Side-chain swaps in a nanobody against a YggU-like protein

The target, a YggU-like protein from Plenodomus, or possibly one domain of it: MSFTAKLTPAIRSVRGSWHLHCHVKPGVDSSRNGISAVTEDAVKVCVAAQAKGGEANDAVLHVIRCALKARRDDVTIVRGLQSRVKIVAVSSLELGDIPTNSGVQRVKRSLLSASCTY

The starting nanobody, numbered sequentially and not by an antibody scheme: QVQLVETGGGSVQAGDSLTLSCAASERTFPNADLGWYRQVPGKEREPVAALYPEDGGTNYADSVEGRFTISRDNAKNTMYLRMSSLKPEDTAVYYCAAEEWDEDDDSKLYWGQGTQVTVSS

All the structures and binding effects here come from computation, not from measurement.

1. The first candidate makes four swaps: G35T in CDR1, Y52H in CDR2, and E99D and E103K in CDR3. Y52 hydrogen-bonds to the backbone of target L7 and rests against T8 and R12, while E99 forms a salt bridge with target K6. G35 grazes target L7, and E103 grazes target Q82 and R84. The candidate comes out behind the starting design in the prediction. It has no reliable pose to explain why, and the start remains the running best.

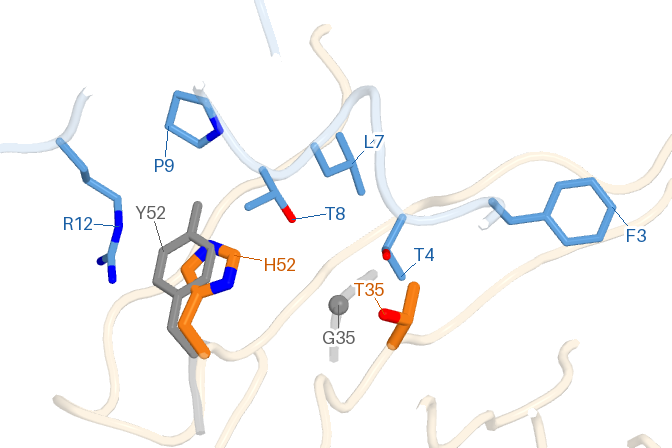
Y52H and G35T, with old side chains in gray, new ones in orange, and target residues including L7, T8 and R12 in blue. Here and below, any dashes link polar atoms that lie close in one sampled model; the text counts only contacts that most of the models share.

2. Next come Y52W and D55P in CDR2, with D102L and D104T in CDR3. Y52 holds the target's L7 backbone, and D55 pairs with target R12 while touching V14 and H19. D102 and D104 only skim target S83 and R84, respectively. The prediction puts this candidate far behind, without a dependable pose. A bulkier ring or a proline may distort CDR2, but the swaps cannot be judged separately.

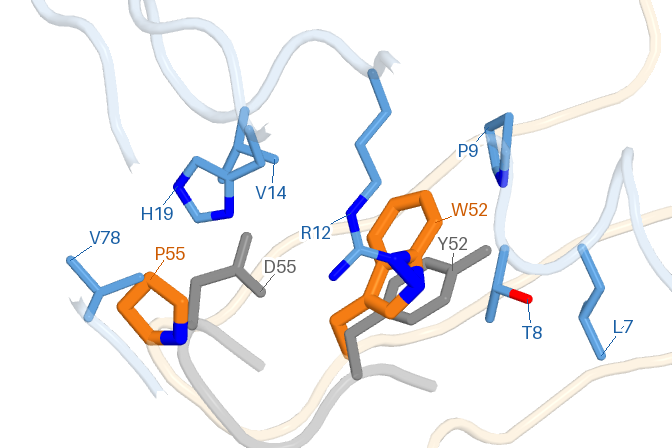
Y52W and D55P near target L7, R12, V14 and H19.

3. This candidate combines A32G in CDR1, E54Q and N59D in CDR2, and D105E in CDR3. E54 makes salt bridges to target R12 and R79 and lies against V78 and I87. A32 brushes target R79, N59 touches target M1 and F3, and D105 hydrogen-bonds to target H23. It comes out far behind and cannot be placed with confidence. Removing the negative charge between two arginines is a plausible cause, though it is not isolated here.

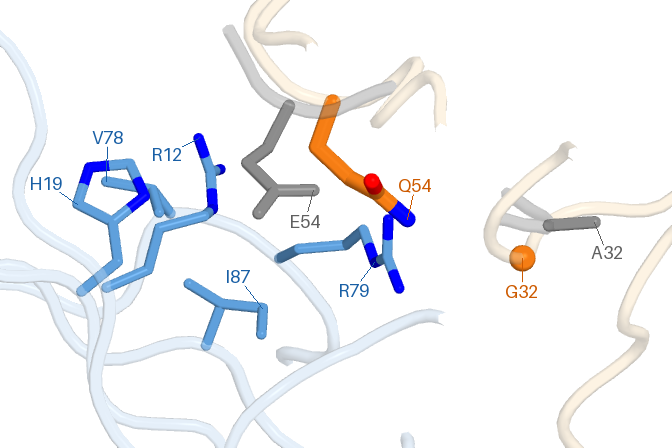
E54Q and A32G, laid onto the earlier design's pose, with target R12, V78, R79 and I87.

4. Now we have G57S in CDR2 and E99L in CDR3. G57 scarcely reaches target R12, and E99 has its salt bridge to target K6. The pair comes out ahead in the prediction and gives the new running best. S57 hydrogen-bonds to target R12, and L99 settles against target T4 and L7. Binder Y37 picks up target F3, although binder D55 loses its salt bridge. The added hydroxyl, the nonpolar cover over L7, or both may be responsible.

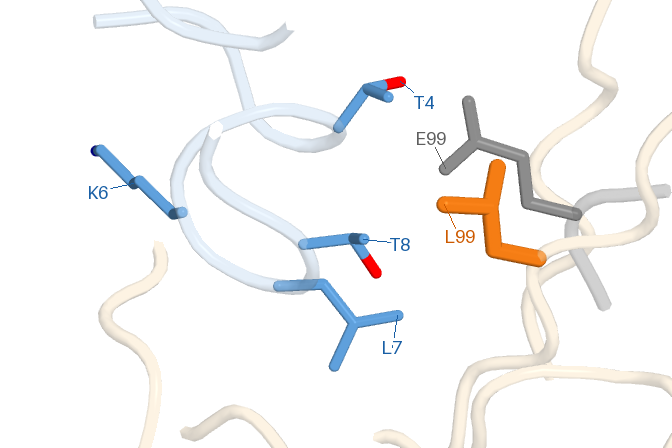
E99L beside target T4, K6, L7 and T8.

5. On that background, D33N in CDR1 joins D104G, S107P and L109I in CDR3. D33 touches target L7, hydrogen-bonds to T8 and pairs with R79. D104 and S107 lightly contact target R84 and T4, respectively, and L109 lies on target F3. In the prediction this candidate is ahead, so all four swaps carry forward. The pose shifts: N33 bonds to the target's L7 backbone, P107 meets target V85, I109 meets target L7, and G104 has no lasting contact. Binder Y52 moves its backbone hydrogen bond from target L7 to K6. The gain may belong to the rearrangement as a whole.

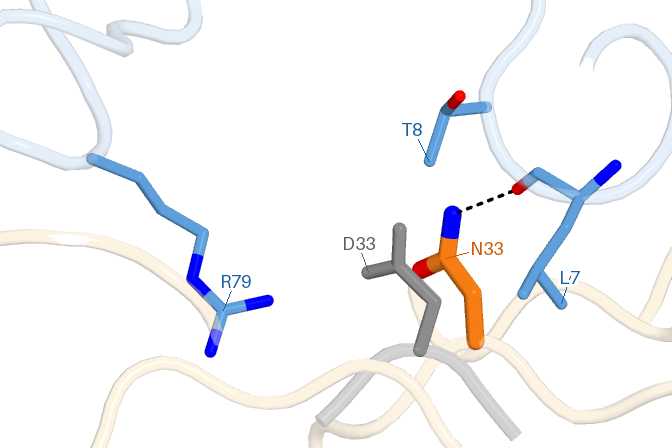
D33N with target L7, T8 and R79.

6. Consider N33A and G35P in CDR1, Y52S in CDR2, and D106E in CDR3. N33 and Y52 bond to the target backbone at L7 and K6, respectively, and G35 just reaches L7. D106 hydrogen-bonds to target S83 and forms a salt bridge with R84. This set falls far behind the running best, and no trustworthy pose emerges. Losing both side chains that grip the backbone could be costly, as could the proline or the longer acid.

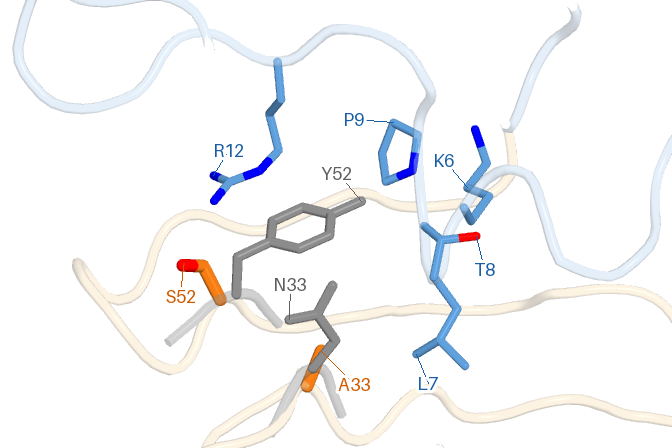
Y52S and N33A, laid onto the earlier design's pose, with target K6, L7, P9 and R12.

7. Here N33D and P107S restore starting residues, alongside L99F and I109T. N33, L99 and I109 all contact target L7, with L99 also touching T8, while P107 sits on target V85. The result is far behind in the prediction, with the pose left uncertain. Changing charge, size and polarity around one target leucine may spoil the fit there.

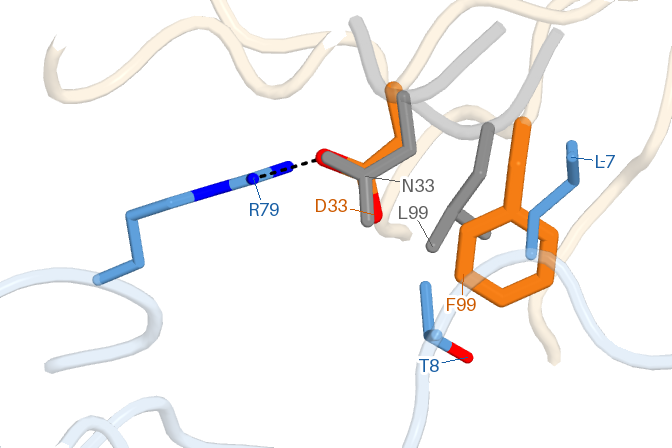
N33D and L99F near target L7, T8 and R79.

8. L34I is a single swap in CDR1, at a residue that hardly contacts target L7. It comes out about level in the prediction and is not kept. I34 is just as marginal to the interface, although binder Y37 gains contact with L7. Exchanging similar nonpolar side chains here seems to matter little.

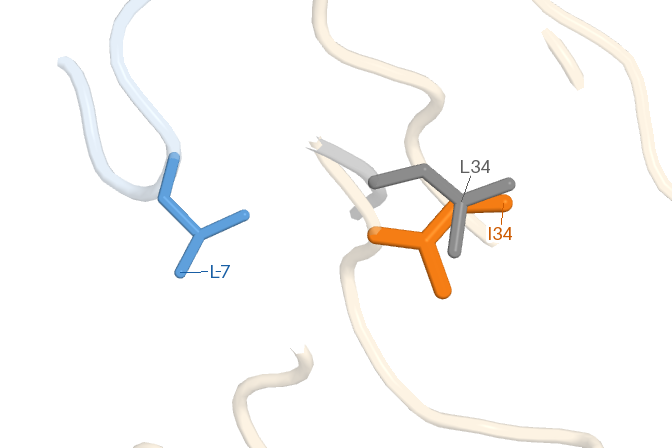
L34I next to target L7.

9. E54W changes a CDR2 glutamate that now pairs with target R12, touches V14 and H19, and bonds through its own backbone to target R15. The candidate lands far behind. Of those partners, the tryptophan keeps only H19, and binder A50 loses contact with target K6. A large neutral ring is probably a poor substitute for an acid facing arginine.

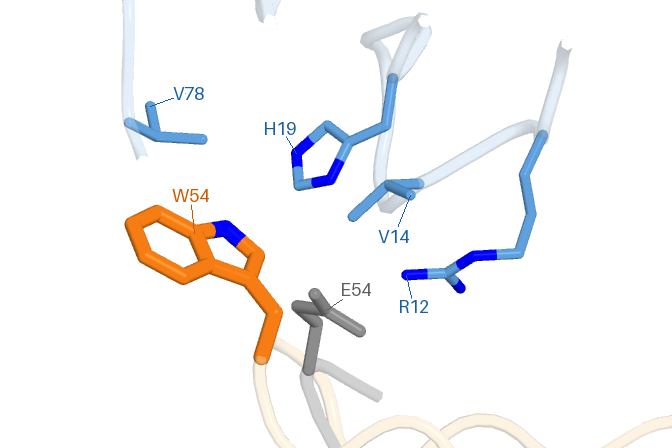
E54W among target R12, V14, H19 and V78.

10. Y52P replaces the CDR2 tyrosine that bonds to the target's K6 backbone and leans on P9 and R12. This one swap leaves the candidate far behind in the prediction, with no credible pose. Proline has neither the hydroxyl nor the aromatic ring, and it constrains the backbone. Candidates carrying histidine, tryptophan or serine here also trail, which fits a preference for tyrosine, though they include other swaps.

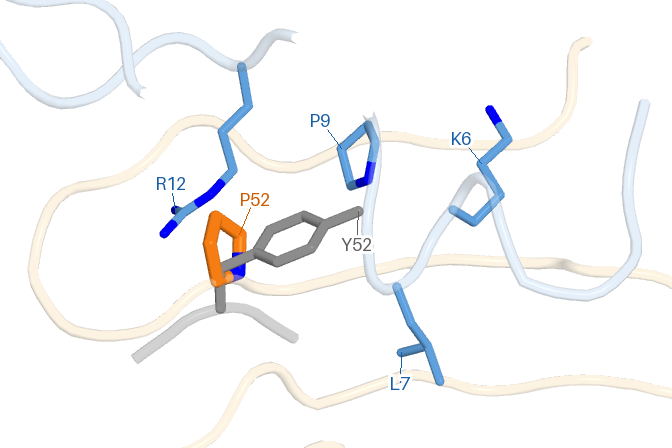
Y52P with target K6, L7, P9 and R12.

11. P107S now appears alone, changing the CDR3 proline that rests on target V85. It comes out behind the running best. Serine only grazes V85, and neighboring binder D106 loses its hydrogen bond to target S83. New interactions from binder N33 and E54 to target R79 apparently do not compensate. Proline may both supply packing and hold the loop in shape.

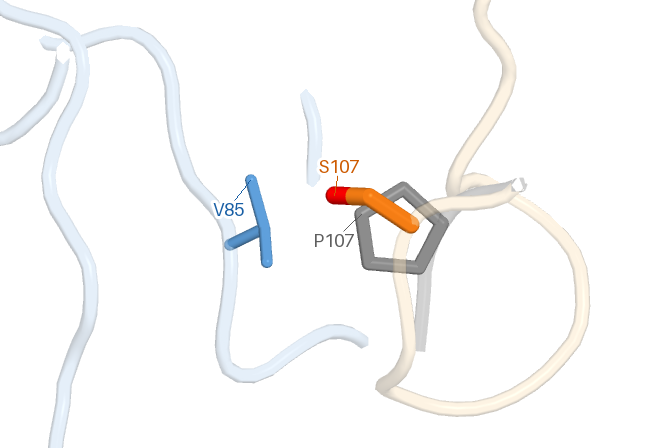
P107S beside target V85, with the old binder laid onto the new pose.

12. E100L alters a CDR3 residue with no persistent target contact. The prediction places it ahead, and it becomes the running best. The leucine has no persistent contact either, so direct interactions do not explain the gain. Elsewhere, binder N59 gains a hydrogen bond to target K6, while binder D106 adds one to the target's R84 backbone and touches V85. An indirect effect on loop shape or charge is possible.

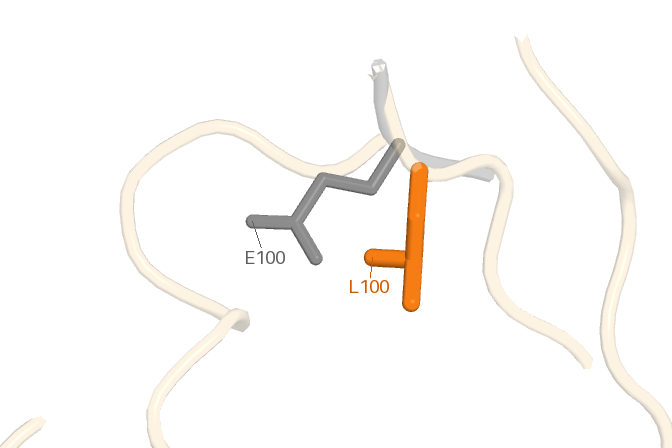
E100L, with no target residue close enough to be drawn.

13. This candidate pairs Y52P in CDR2 with I109E in CDR3. Y52 still contacts target K6, P9 and R12, and I109 lies against target T4 and L7. It finishes far behind, with no reliable placement. A charge beside L7 may be unwelcome, but Y52P alone already produces a large predicted loss, so we learn little about I109E.

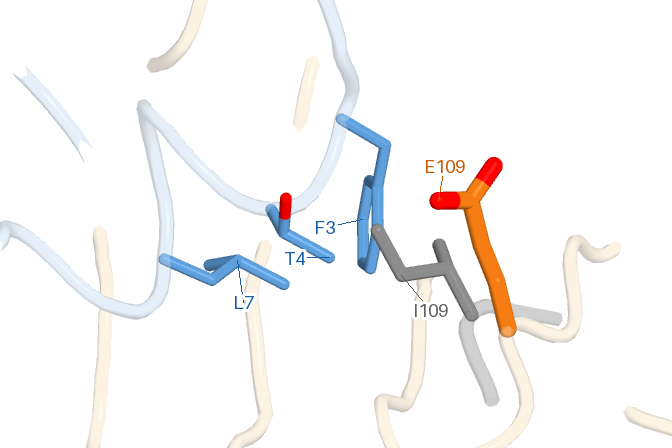
I109E near target F3, T4 and L7.

14. W101Q swaps the CDR3 tryptophan that spreads across target R79, G80, V85 and I87. In the prediction, it comes out far behind. Glutamine hydrogen-bonds to target S83 and the V85 backbone, but the ring's packing is gone, and binder D106 slips off V85. This patch appears to favor broad nonpolar coverage over added hydrogen bonds.

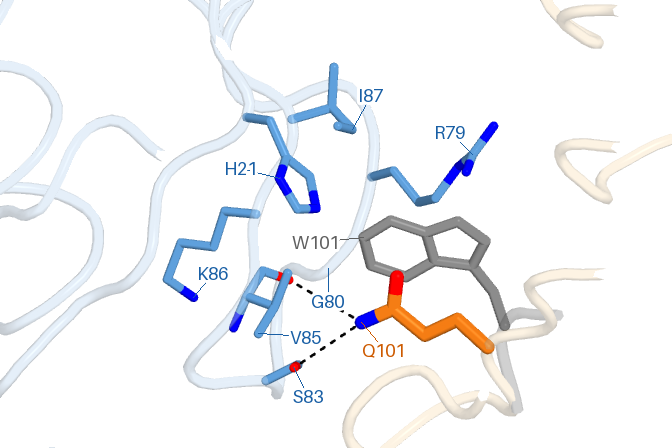
W101Q with target R79, G80, S83, V85 and I87.

15. A50D puts an acid in CDR2 where alanine sits against target K6. The candidate ends up far behind. D50 does find a salt bridge, but to target R12, in a shifted pose. Binder N33 and Y52 lose their hydrogen bonds to the target backbone, and Y52 moves to target V14 and H19. The larger, charged residue likely disrupts an arrangement worth more than the new salt bridge.

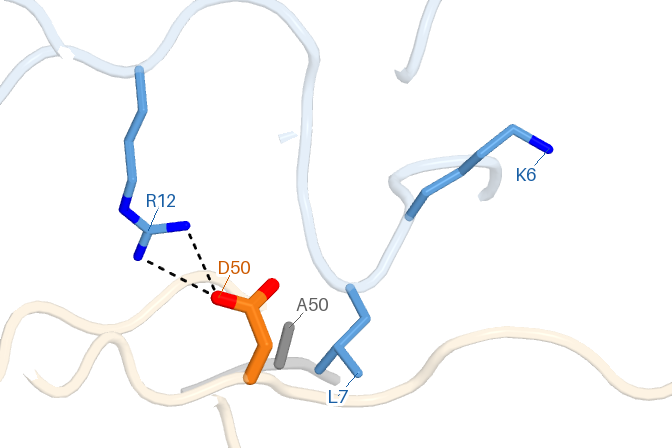
A50D with target K6, L7 and R12.

16. Next are N33H in CDR1 and E54D in CDR2. N33 bonds to the target's L7 backbone, while E54 pairs with target R12 and contacts R15 and H19. Together they come out behind in the prediction. H33 keeps the backbone bond and D54 keeps the salt bridge, but the bond to target R15 is absent. Binder N59 and D106 also lose packing on target K6 and V85, respectively. Side-chain size and reach may matter, though neither swap can be singled out.

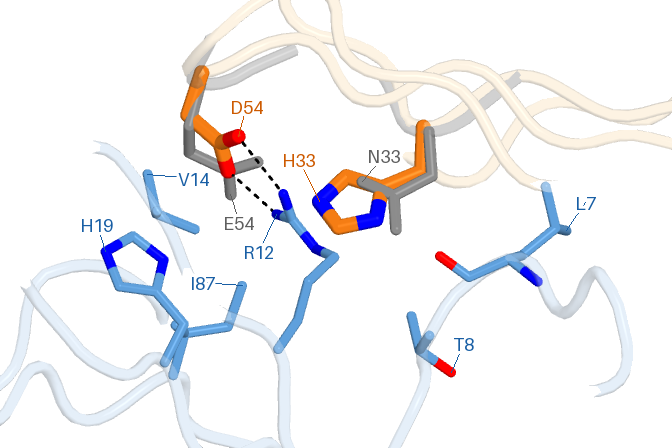
E54D and N33H near target L7, R12, V14 and H19.

17. P107L offers target V85 a leucine in place of the CDR3 proline that touches it. The prediction has this candidate far behind. Leucine still contacts V85, yet binder D106 loses its hydrogen bonds to target S83 and the R84 backbone, along with its own V85 contact. Since serine also disturbs D106, proline's role probably includes positioning that neighbor.

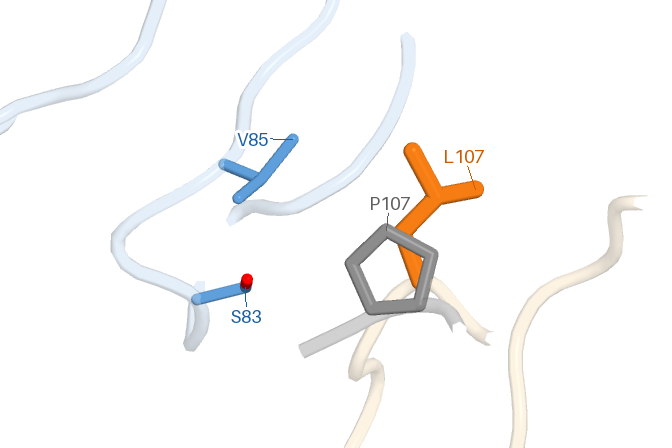
P107L beside target S83 and V85.

18. A50E and E54H both change CDR2. A50 rests against target K6, and E54 engages target R12, R15 and H19. This candidate comes out far behind, and its pose is unresolved. Either swap could contribute, since an acid at position 50 and loss of the acid at position 54 each accompany large predicted losses in single-swap candidates.

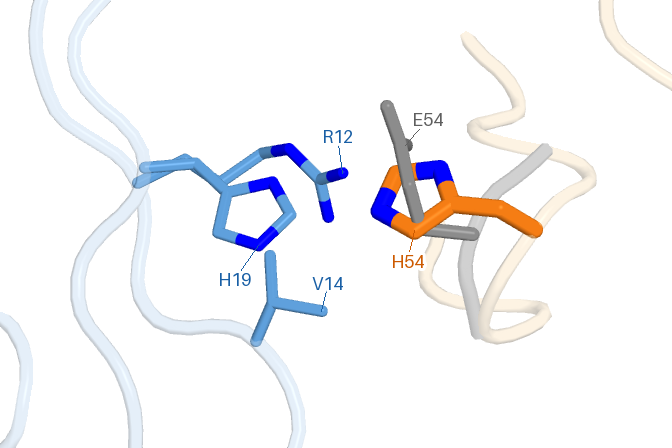
E54H, laid onto the earlier design's pose, with target R12, V14 and H19.

The overall best is candidate 12, which carries D33N, G57S, E99L, E100L, D104G, S107P and L109I. It comes out far ahead of the start in the prediction, and its interface is modelled with confidence.

Its sequence is: QVQLVETGGGSVQAGDSLTLSCAASERTFPNANLGWYRQVPGKEREPVAALYPEDGSTNYADSVEGRFTISRDNAKNTMYLRMSSLKPEDTAVYYCAALLWDEGDDPKIYWGQGTQVTVSS

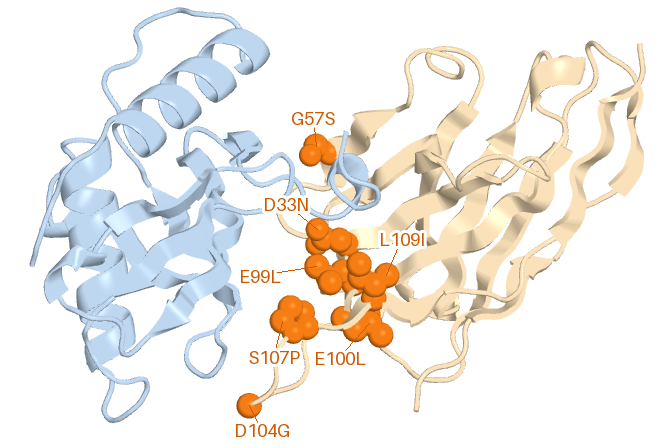
The whole final complex, with the target in pale blue, the binder in pale orange, and side chains that differ from the start as orange spheres.

So what does this target want? Along its stretch from F3 to P9, the predictions favor nonpolar cover combined with hydrogen bonds to the backbone. Binder L99 and I109 lie against target L7, while binder N33, Y37 and Y52 bond to the main chain, and the small binder A50 fits beside target K6. Framework residues Y37, R45 and W111 cover target F3, though no swap tests them. Single swaps support tyrosine at 52 and alanine at 50, whereas the residues at 33, 99 and 109 are supported only in combinations.

Around target R12, the predictions favor acidic and polar partners: binder E54 and D55 both form salt bridges in the final model, and S57 adds a hydrogen bond. From target R79 to I87, they favor a broad aromatic ring at binder position 101 and a proline at 107, which seems to hold binder D106 against target S83 and R84. Leucine at 100 is preferred to glutamate despite making no steady contact.

The changes to avoid, by these predictions, are an acid at binder position 50, loss of the tyrosine at 52 or the glutamate at 54, a smaller polar residue at 101, and replacement of the proline at 107. A new salt bridge or hydrogen bond is not enough to improve predicted binding here when it costs the surrounding fit.